Biochemist: What is the starting design, and how does it sit? These are the sequences, numbered sequentially along each chain.

Target, an HTH rpiR-type domain-containing protein from Ramlibacter: MLDRIRSMGPRLPPAERRVGELALKDPAAFSRWPVSEIAKRSGVSTPTVVRFCRSLGYDGLTDLKERLARMTSTEPPHGR

Starting antibody Fv: VH: EVKLLESGPGLVQPSQTLSLTCTVSGFSLTDNIVSWVRQPPGKGLEWIAAITTYGLKLYNSALKSRLSINRDTSKSQVFLKMNSLQTEDTAIYFCTRRFQQSFLDYWGPGTMVTVSS VL: DIQMTQSPPSLSASLGDKVTITCQASQDVYDGLAWYQQKPGKAPRQLIRYASTLQLGTPSRFSGSGSGRDFSFSISNVASEDIASYYCLQDYDPRTFGAGTKLEIK

Predicted starting complex, target first:
Amino acid sequence: MLDRIRSMGPRLPPAERRVGELALKDPAAFSRWPVSEIAKRSGVSTPTVVRFCRSLGYDGLTDLKERLARMTSTEPPHGR
Amino acid sequence: EVKLLESGPGLVQPSQTLSLTCTVSGFSLTDNIVSWVRQPPGKGLEWIAAITTYGLKLYNSALKSRLSINRDTSKSQVFLKMNSLQTEDTAIYFCTRRFQQSFLDYWGPGTMVTVSS
Amino acid sequence: DIQMTQSPPSLSASLGDKVTITCQASQDVYDGLAWYQQKPGKAPRQLIRYASTLQLGTPSRFSGSGSGRDFSFSISNVASEDIASYYCLQDYDPRTFGAGTKLEIK
Repeated sequence: MLDRIRSMGPRLPPAERRVGELALKDPAAFSRWPVSEIAKRSGVSTPTVVRFCRSLGYDGLTDLKERLARMTSTEPPHGR
Repeated sequence: EVKLLESGPGLVQPSQTLSLTCTVSGFSLTDNIVSWVRQPPGKGLEWIAAITTYGLKLYNSALKSRLSINRDTSKSQVFLKMNSLQTEDTAIYFCTRRFQQSFLDYWGPGTMVTVSS
Repeated sequence: DIQMTQSPPSLSASLGDKVTITCQASQDVYDGLAWYQQKPGKAPRQLIRYASTLQLGTPSRFSGSGSGRDFSFSISNVASEDIASYYCLQDYDPRTFGAGTKLEIK
């Protein structure tokens, strides 16, 4: 998960890279923030946050956040 | 070359379960989202389900109770099941993909499903 | 789910006309809208993504505009090969097609 953000980061447009940098700094907080807070903290528009998720292959912010939440949880990763 | 191909039973009876397969080539299911879209004869397009790159399952809310989507990434196949078929489920069923920000850019030719006694 | 209200349901145009089709979303979809062409017996073909960005191979006489909830699609200089049904798709959350517009040449 986070490795995809790191590997894709240099290849993203500059605005999407700022979203990625925020996600890497604090993945747990990123997973809890609403899209508007992520946009504000990254200095980008709401569509840019959604585009960032899709550039990484996620359906959108909800898909990405569910994956991040599982990584920061004490629960084992879902299978399979 | 990106391709998608639907296969299914053609004719089914009401109350039976529809099973459809989308076989893909030229891309990986772990990097692409595959959707099912249907079209009743003479009518519009209806998005019905998708399976995402990490296996999240998405369903049209009106149909969700009757639908199940699954995949086998090693066989490059996506499967759709719809139970409790009715005549209103008669349609051409398409599979289509999205790569990152592309929207639904590649489509299969569709497979006709007729629900009739 | 997000509802897409597409107008009109059908259009009759002469060759060379400009025609316009609209879609209105029940809530903000930003620029998460695409336009599709479907000729009889064929799968849909994507013409436009992100409201206004033409796909490779889309003739320049096709155009799209709008953002948020209100979107337009236009064909300038309508040609006989443009006989088709046209659909908008919101792909913001998760996916909803408009009901479609059938274009006929009179």

Structural biologist: It has no reliable placement on the target. All the structures and binding outcomes here are computed, not measured.

Biochemist: What does heavy-chain L56R do?

Structural biologist: It is predicted to strengthen binding greatly, and becomes the baseline. The antibody now docks convincingly, with this CDR-H2 arginine forming salt bridges to the target's helical D63 and E66. Its positive charge probably suits that acidic patch as leucine cannot.

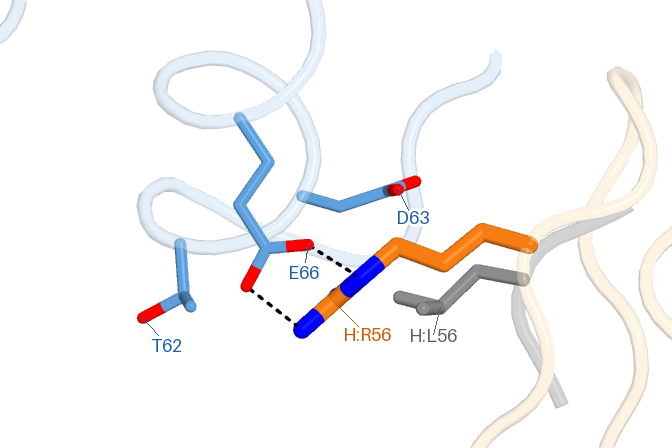
Heavy-chain L56R near target D63 and E66, with the old side chain gray, the new one orange and target residues blue. Each close-up shows one of several predicted models, with close polar atoms joined by dashes; the description keeps to bonds found in a majority of the models.

Biochemist: And heavy-chain R56F/L58D/Q101I?

Structural biologist: The modelled interface deteriorates sharply, leaving no dependable pose. The swaps remove R56's salt bridges, put an acid where CDR-H2's L58 lay against target D59, and take away the CDR-H3 glutamine that hydrogen-bonded to target S55 and the R51 backbone. Any could contribute.

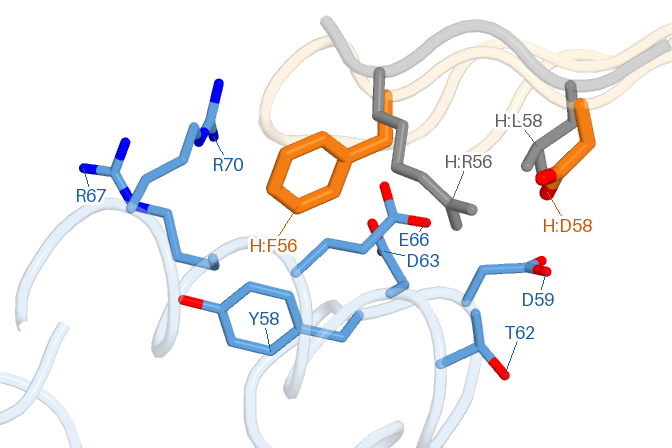
Heavy-chain R56F/L58D laid onto the earlier pose, near target D59, D63 and E66.

Biochemist: How about light-chain G32D, in CDR-L1?

Structural biologist: It is predicted to be tolerated, without gain, so the baseline stays. Glycine had no consistent contact, whereas aspartate forms a salt bridge with target R54. However, light-chain Y92 loses its packing on target V50, perhaps offsetting the benefit.

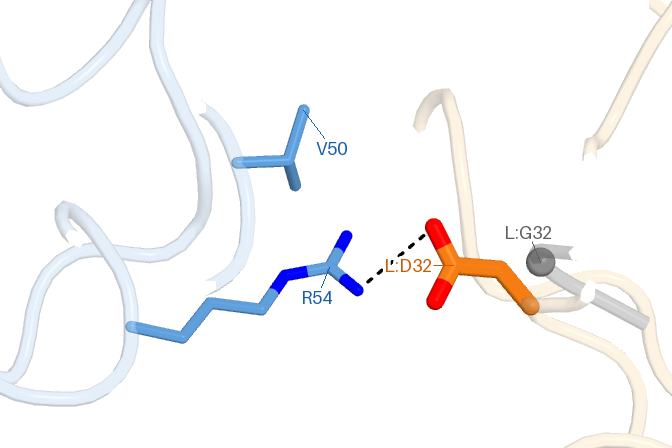
Light-chain G32D with target V50 and R54.

Biochemist: What about light-chain R95Y, in CDR-L3?

Structural biologist: That is predicted to be very damaging, and the docking becomes uncertain. The arginine sat near the like-charged target R54 but paired with D59, in a target loop. That salt bridge, which tyrosine cannot make, seems to outweigh any repulsion.

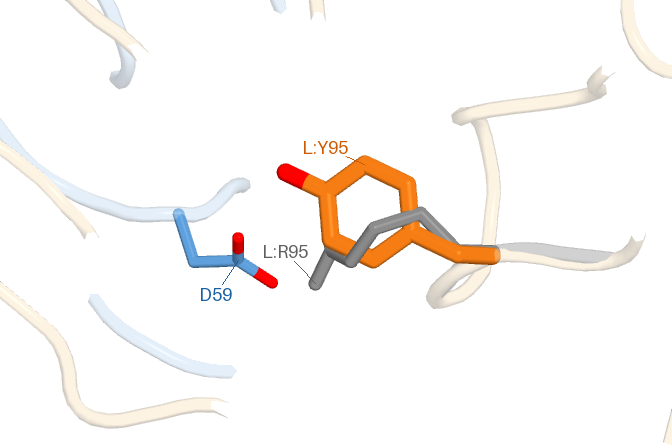
Light-chain R95Y laid onto the earlier pose, beside target D59.

Biochemist: What happens with heavy-chain T52V/Y54W plus light-chain D91P?

Structural biologist: The modelled interface improves, and all three enter the baseline. In CDR-H2, valine rests against target D63 as threonine did. Tryptophan keeps tyrosine's packing on target Y58, D63 and R67 and extends to E66 and R70, retaining a hydrogen bond to D63 but not the one to its backbone.

In CDR-L3, proline gives up aspartate's salt bridge and backbone hydrogen bond to target R54. Heavy-chain R56 also loses its E66 salt bridge and D63 packing, and heavy-chain L58 leaves D59. This round alone cannot assign the credit.

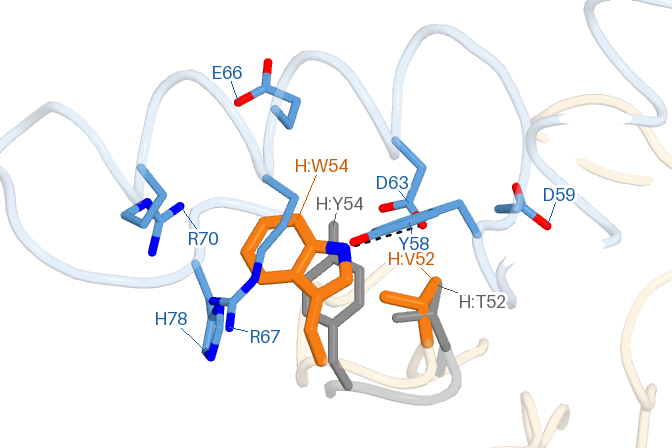
Heavy-chain T52V/Y54W with target Y58, D63, E66, R67 and R70.

Biochemist: And heavy-chain T53P, also in CDR-H2?

Structural biologist: It is predicted to weaken binding severely. Threonine nestled against G57 in the target's loop and hydrogen-bonded to its backbone. Proline has no hydrogen-bond donor and only grazes G57, a loss that added packing elsewhere apparently cannot repay.

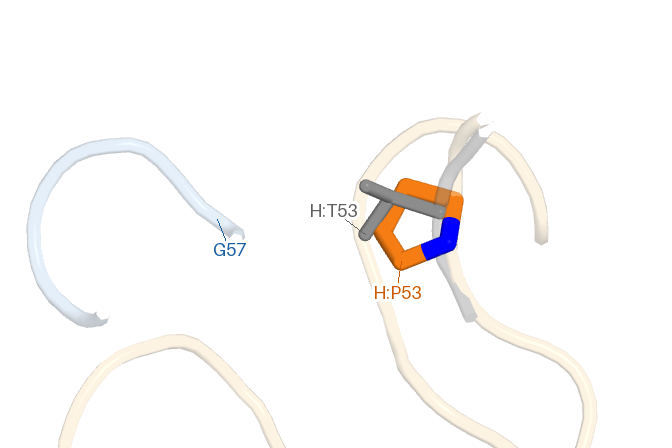
Heavy-chain T53P beside target G57.

Biochemist: What does heavy-chain W54V do?

Structural biologist: The modelled interface deteriorates drastically, and no credible pose remains. Valine is probably too short to cover the surface from target Y58 to R70, and it cannot offer tryptophan's hydrogen bond to D63.

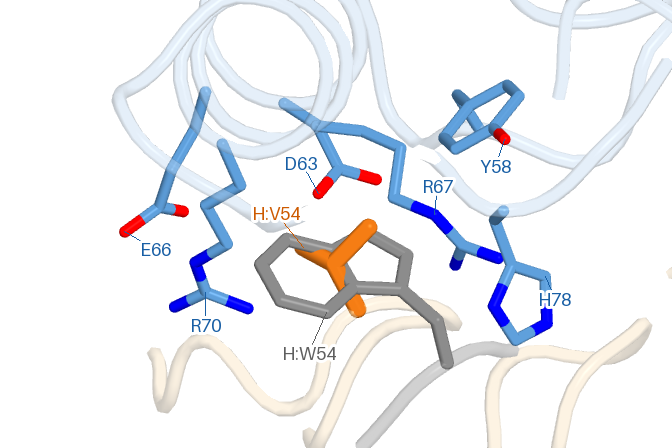
Heavy-chain W54V with target Y58, D63, E66, R67 and R70.

Biochemist: How does light-chain G32D fare on this baseline?

Structural biologist: Here it is predicted to be advantageous, and it is carried forward. Aspartate again pairs with target R54 where glycine offered nothing steady, this time with no losses elsewhere. With light-chain D91 now replaced, R54 may have more use for an acidic partner.

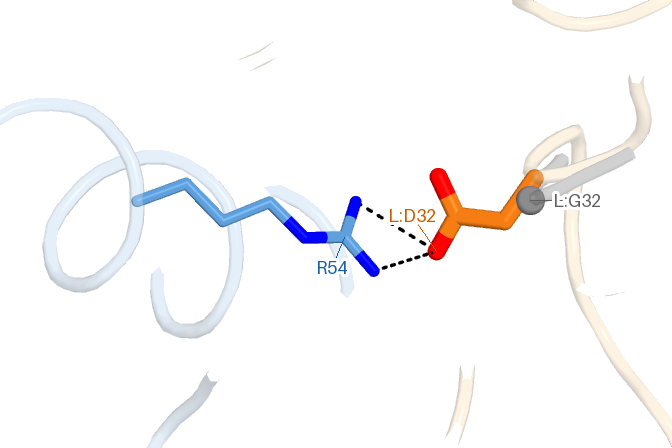
Light-chain G32D beside target R54.

Biochemist: And the reversal, heavy-chain W54Y?

Structural biologist: A large loss of binding strength is predicted. Tyrosine regains the hydrogen bond to target D63's backbone but no longer reaches E66 or R70. The broader ring appears to matter more, suggesting that tryptophan contributed to the earlier combined gain.

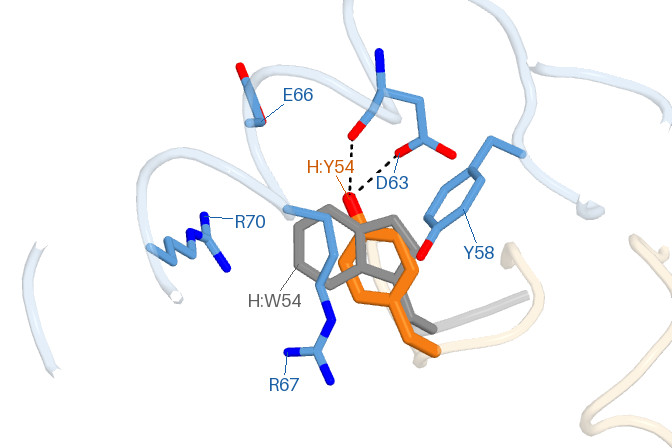
Heavy-chain W54Y with target Y58, D63, E66, R67 and R70.

Biochemist: What about light-chain Y30F, in CDR-L1?

Structural biologist: The modelled interface is about as good as before, and the baseline stands. Tyrosine lay against the target's helical T46 and P47, while phenylalanine keeps only P47. The hydroxyl and the T46 contact look dispensable.

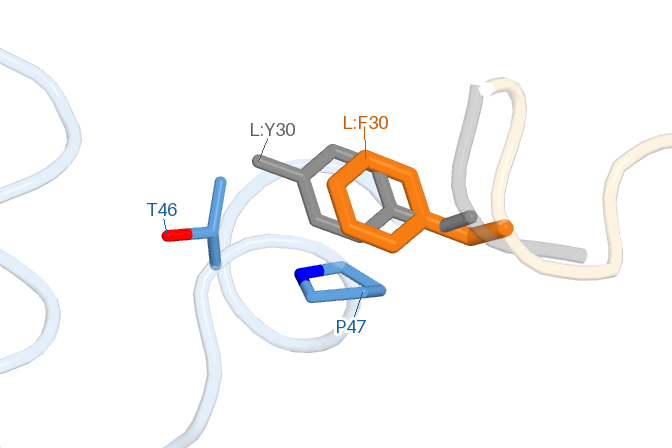
Light-chain Y30F with target T46 and P47.

Biochemist: How about heavy-chain R56F/F103H with light-chain D31F?

Structural biologist: Together they are predicted to be highly damaging. Heavy-chain F56 packs against target D63 and E66 but cannot keep the D63 salt bridge. In CDR-H3, histidine leans on target R54, which phenylalanine only brushed, while the CDR-L1 swap loses a faint contact with target R51.

Hydrogen bonds from heavy-chain W54 to D63 and light-chain Y50 to R54 also vanish. The missing positive charge is a plausible cause, but it isn't isolated.

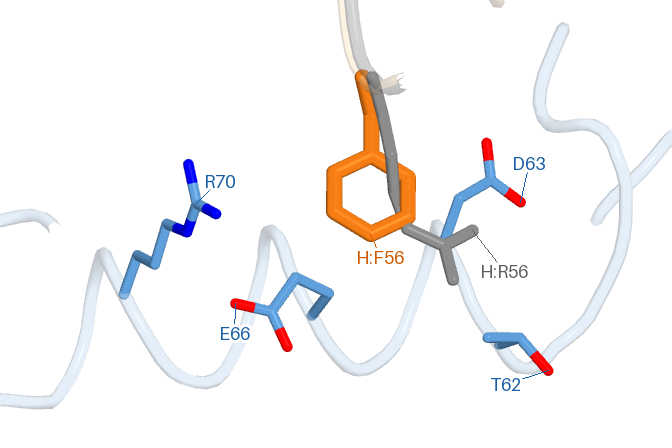
Heavy-chain R56F with target D63, E66 and R70.

Biochemist: And heavy-chain W54Q/Q100A with light-chain Y30F?

Structural biologist: These are predicted to weaken binding greatly, with no trustworthy placement left. The tryptophan's broad ring is gone, as is the CDR-H3 glutamine that packed against target S55 and hydrogen-bonded to its backbone. Y30F was tolerated alone, so suspicion falls on the heavy-chain swaps.

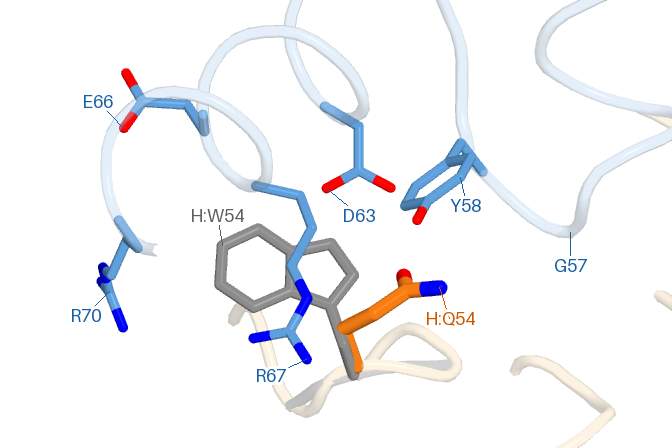
Heavy-chain W54Q laid onto the earlier pose, near target Y58, D63, E66, R67 and R70.

Biochemist: What does heavy-chain V52R do?

Structural biologist: The modelled interface deteriorates badly. Where valine simply touched target D63, arginine forms salt bridges with both D59 and D63. But heavy-chain W54 loses its packing on D63, and heavy-chain R56 its packing on E66. The long side chain may crowd its neighbors.

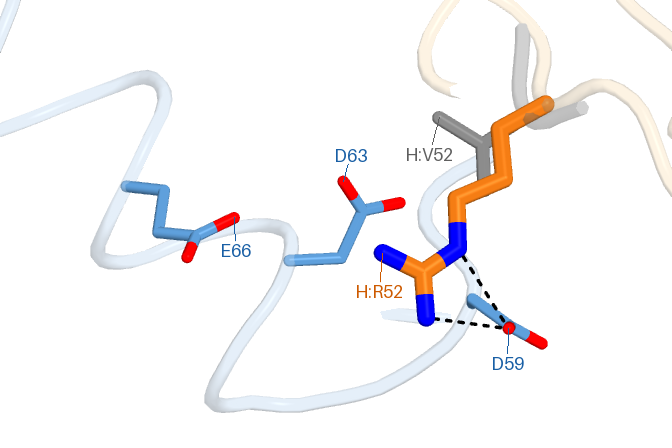
Heavy-chain V52R with target D59, D63 and E66.

Biochemist: What about light-chain Y30N/D31F/Y50Q?

Structural biologist: The set is predicted to be tolerated, with no real change, and isn't kept. Asparagine retains target P47 but not T46, phenylalanine loses the faint R51 contact, and the CDR-L2 glutamine drops tyrosine's hydrogen bond to R54. Heavy-chain Q100 gains packing on R54, possibly compensating.

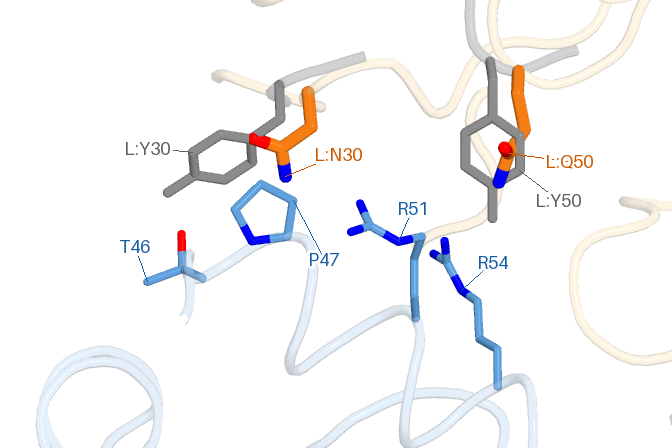
Light-chain Y30N/Y50Q with target T46, P47, R51 and R54.

Biochemist: And heavy-chain V52N?

Structural biologist: It is predicted to weaken binding, though less than arginine. Asparagine trades valine's packing for a hydrogen bond to target D63, while heavy-chain R98 loses its packing on D59. Again, a new polar contact seems to come at a neighbor's expense.

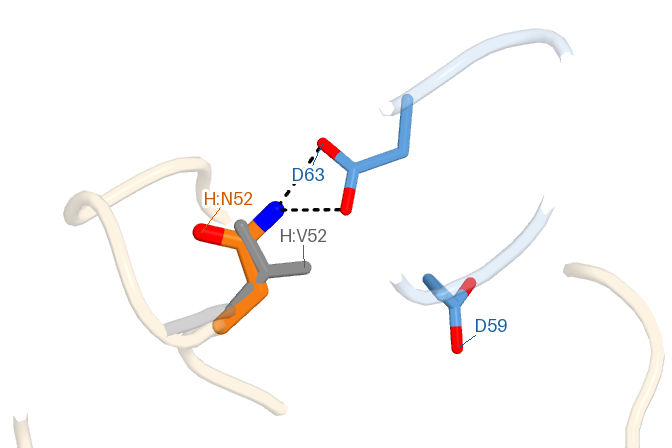
Heavy-chain V52N with target D59 and D63.

Biochemist: Which design is best overall?

Structural biologist: The one carrying heavy-chain T52V/Y54W/L56R and light-chain G32D/D91P. It has a confidently modelled interface and is predicted to bind far better than the start.

Final sequence: VH: EVKLLESGPGLVQPSQTLSLTCTVSGFSLTDNIVSWVRQPPGKGLEWIAAIVTWGRKLYNSALKSRLSINRDTSKSQVFLKMNSLQTEDTAIYFCTRRFQQSFLDYWGPGTMVTVSS VL: DIQMTQSPPSLSASLGDKVTITCQASQDVYDDLAWYQQKPGKAPRQLIRYASTLQLGTPSRFSGSGSGRDFSFSISNVASEDIASYYCLQPYDPRTFGAGTKLEIK

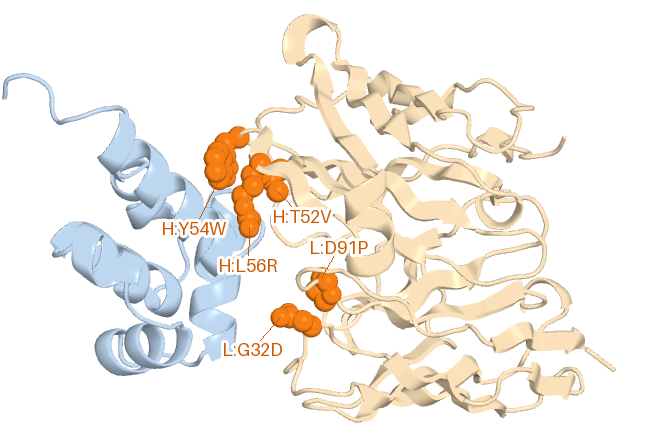
The final complex, with the target pale blue, the binder pale orange and side chains that differ from the start as orange spheres.

Biochemist: So what does this target want from a binder?

Structural biologist: The predictions favor a CDR-H2 fitted to the target surface around D63: tryptophan at heavy-chain 54 reaching E66 and R70, arginine at 56 pairing with D63, compact valine at 52, and threonine at 53 bonding to G57's backbone.

They also favor complementary charges, with light-chain R95 at target D59 and, in this background, light-chain D32 at target R54. Heavy-chain R98 pairs with D59 too, and heavy-chain Q100 and Q101 hydrogen-bond around target R51 and S55, though none of these is changed alone. Light-chain 30, 31 and 50 appear more forgiving.

They disfavor smaller side chains at heavy-chain 54, proline at 53, arginine or asparagine at 52, and loss of the arginines at heavy-chain 56 or light-chain 95. Even a new salt bridge can be a poor trade when it disturbs the packing around it.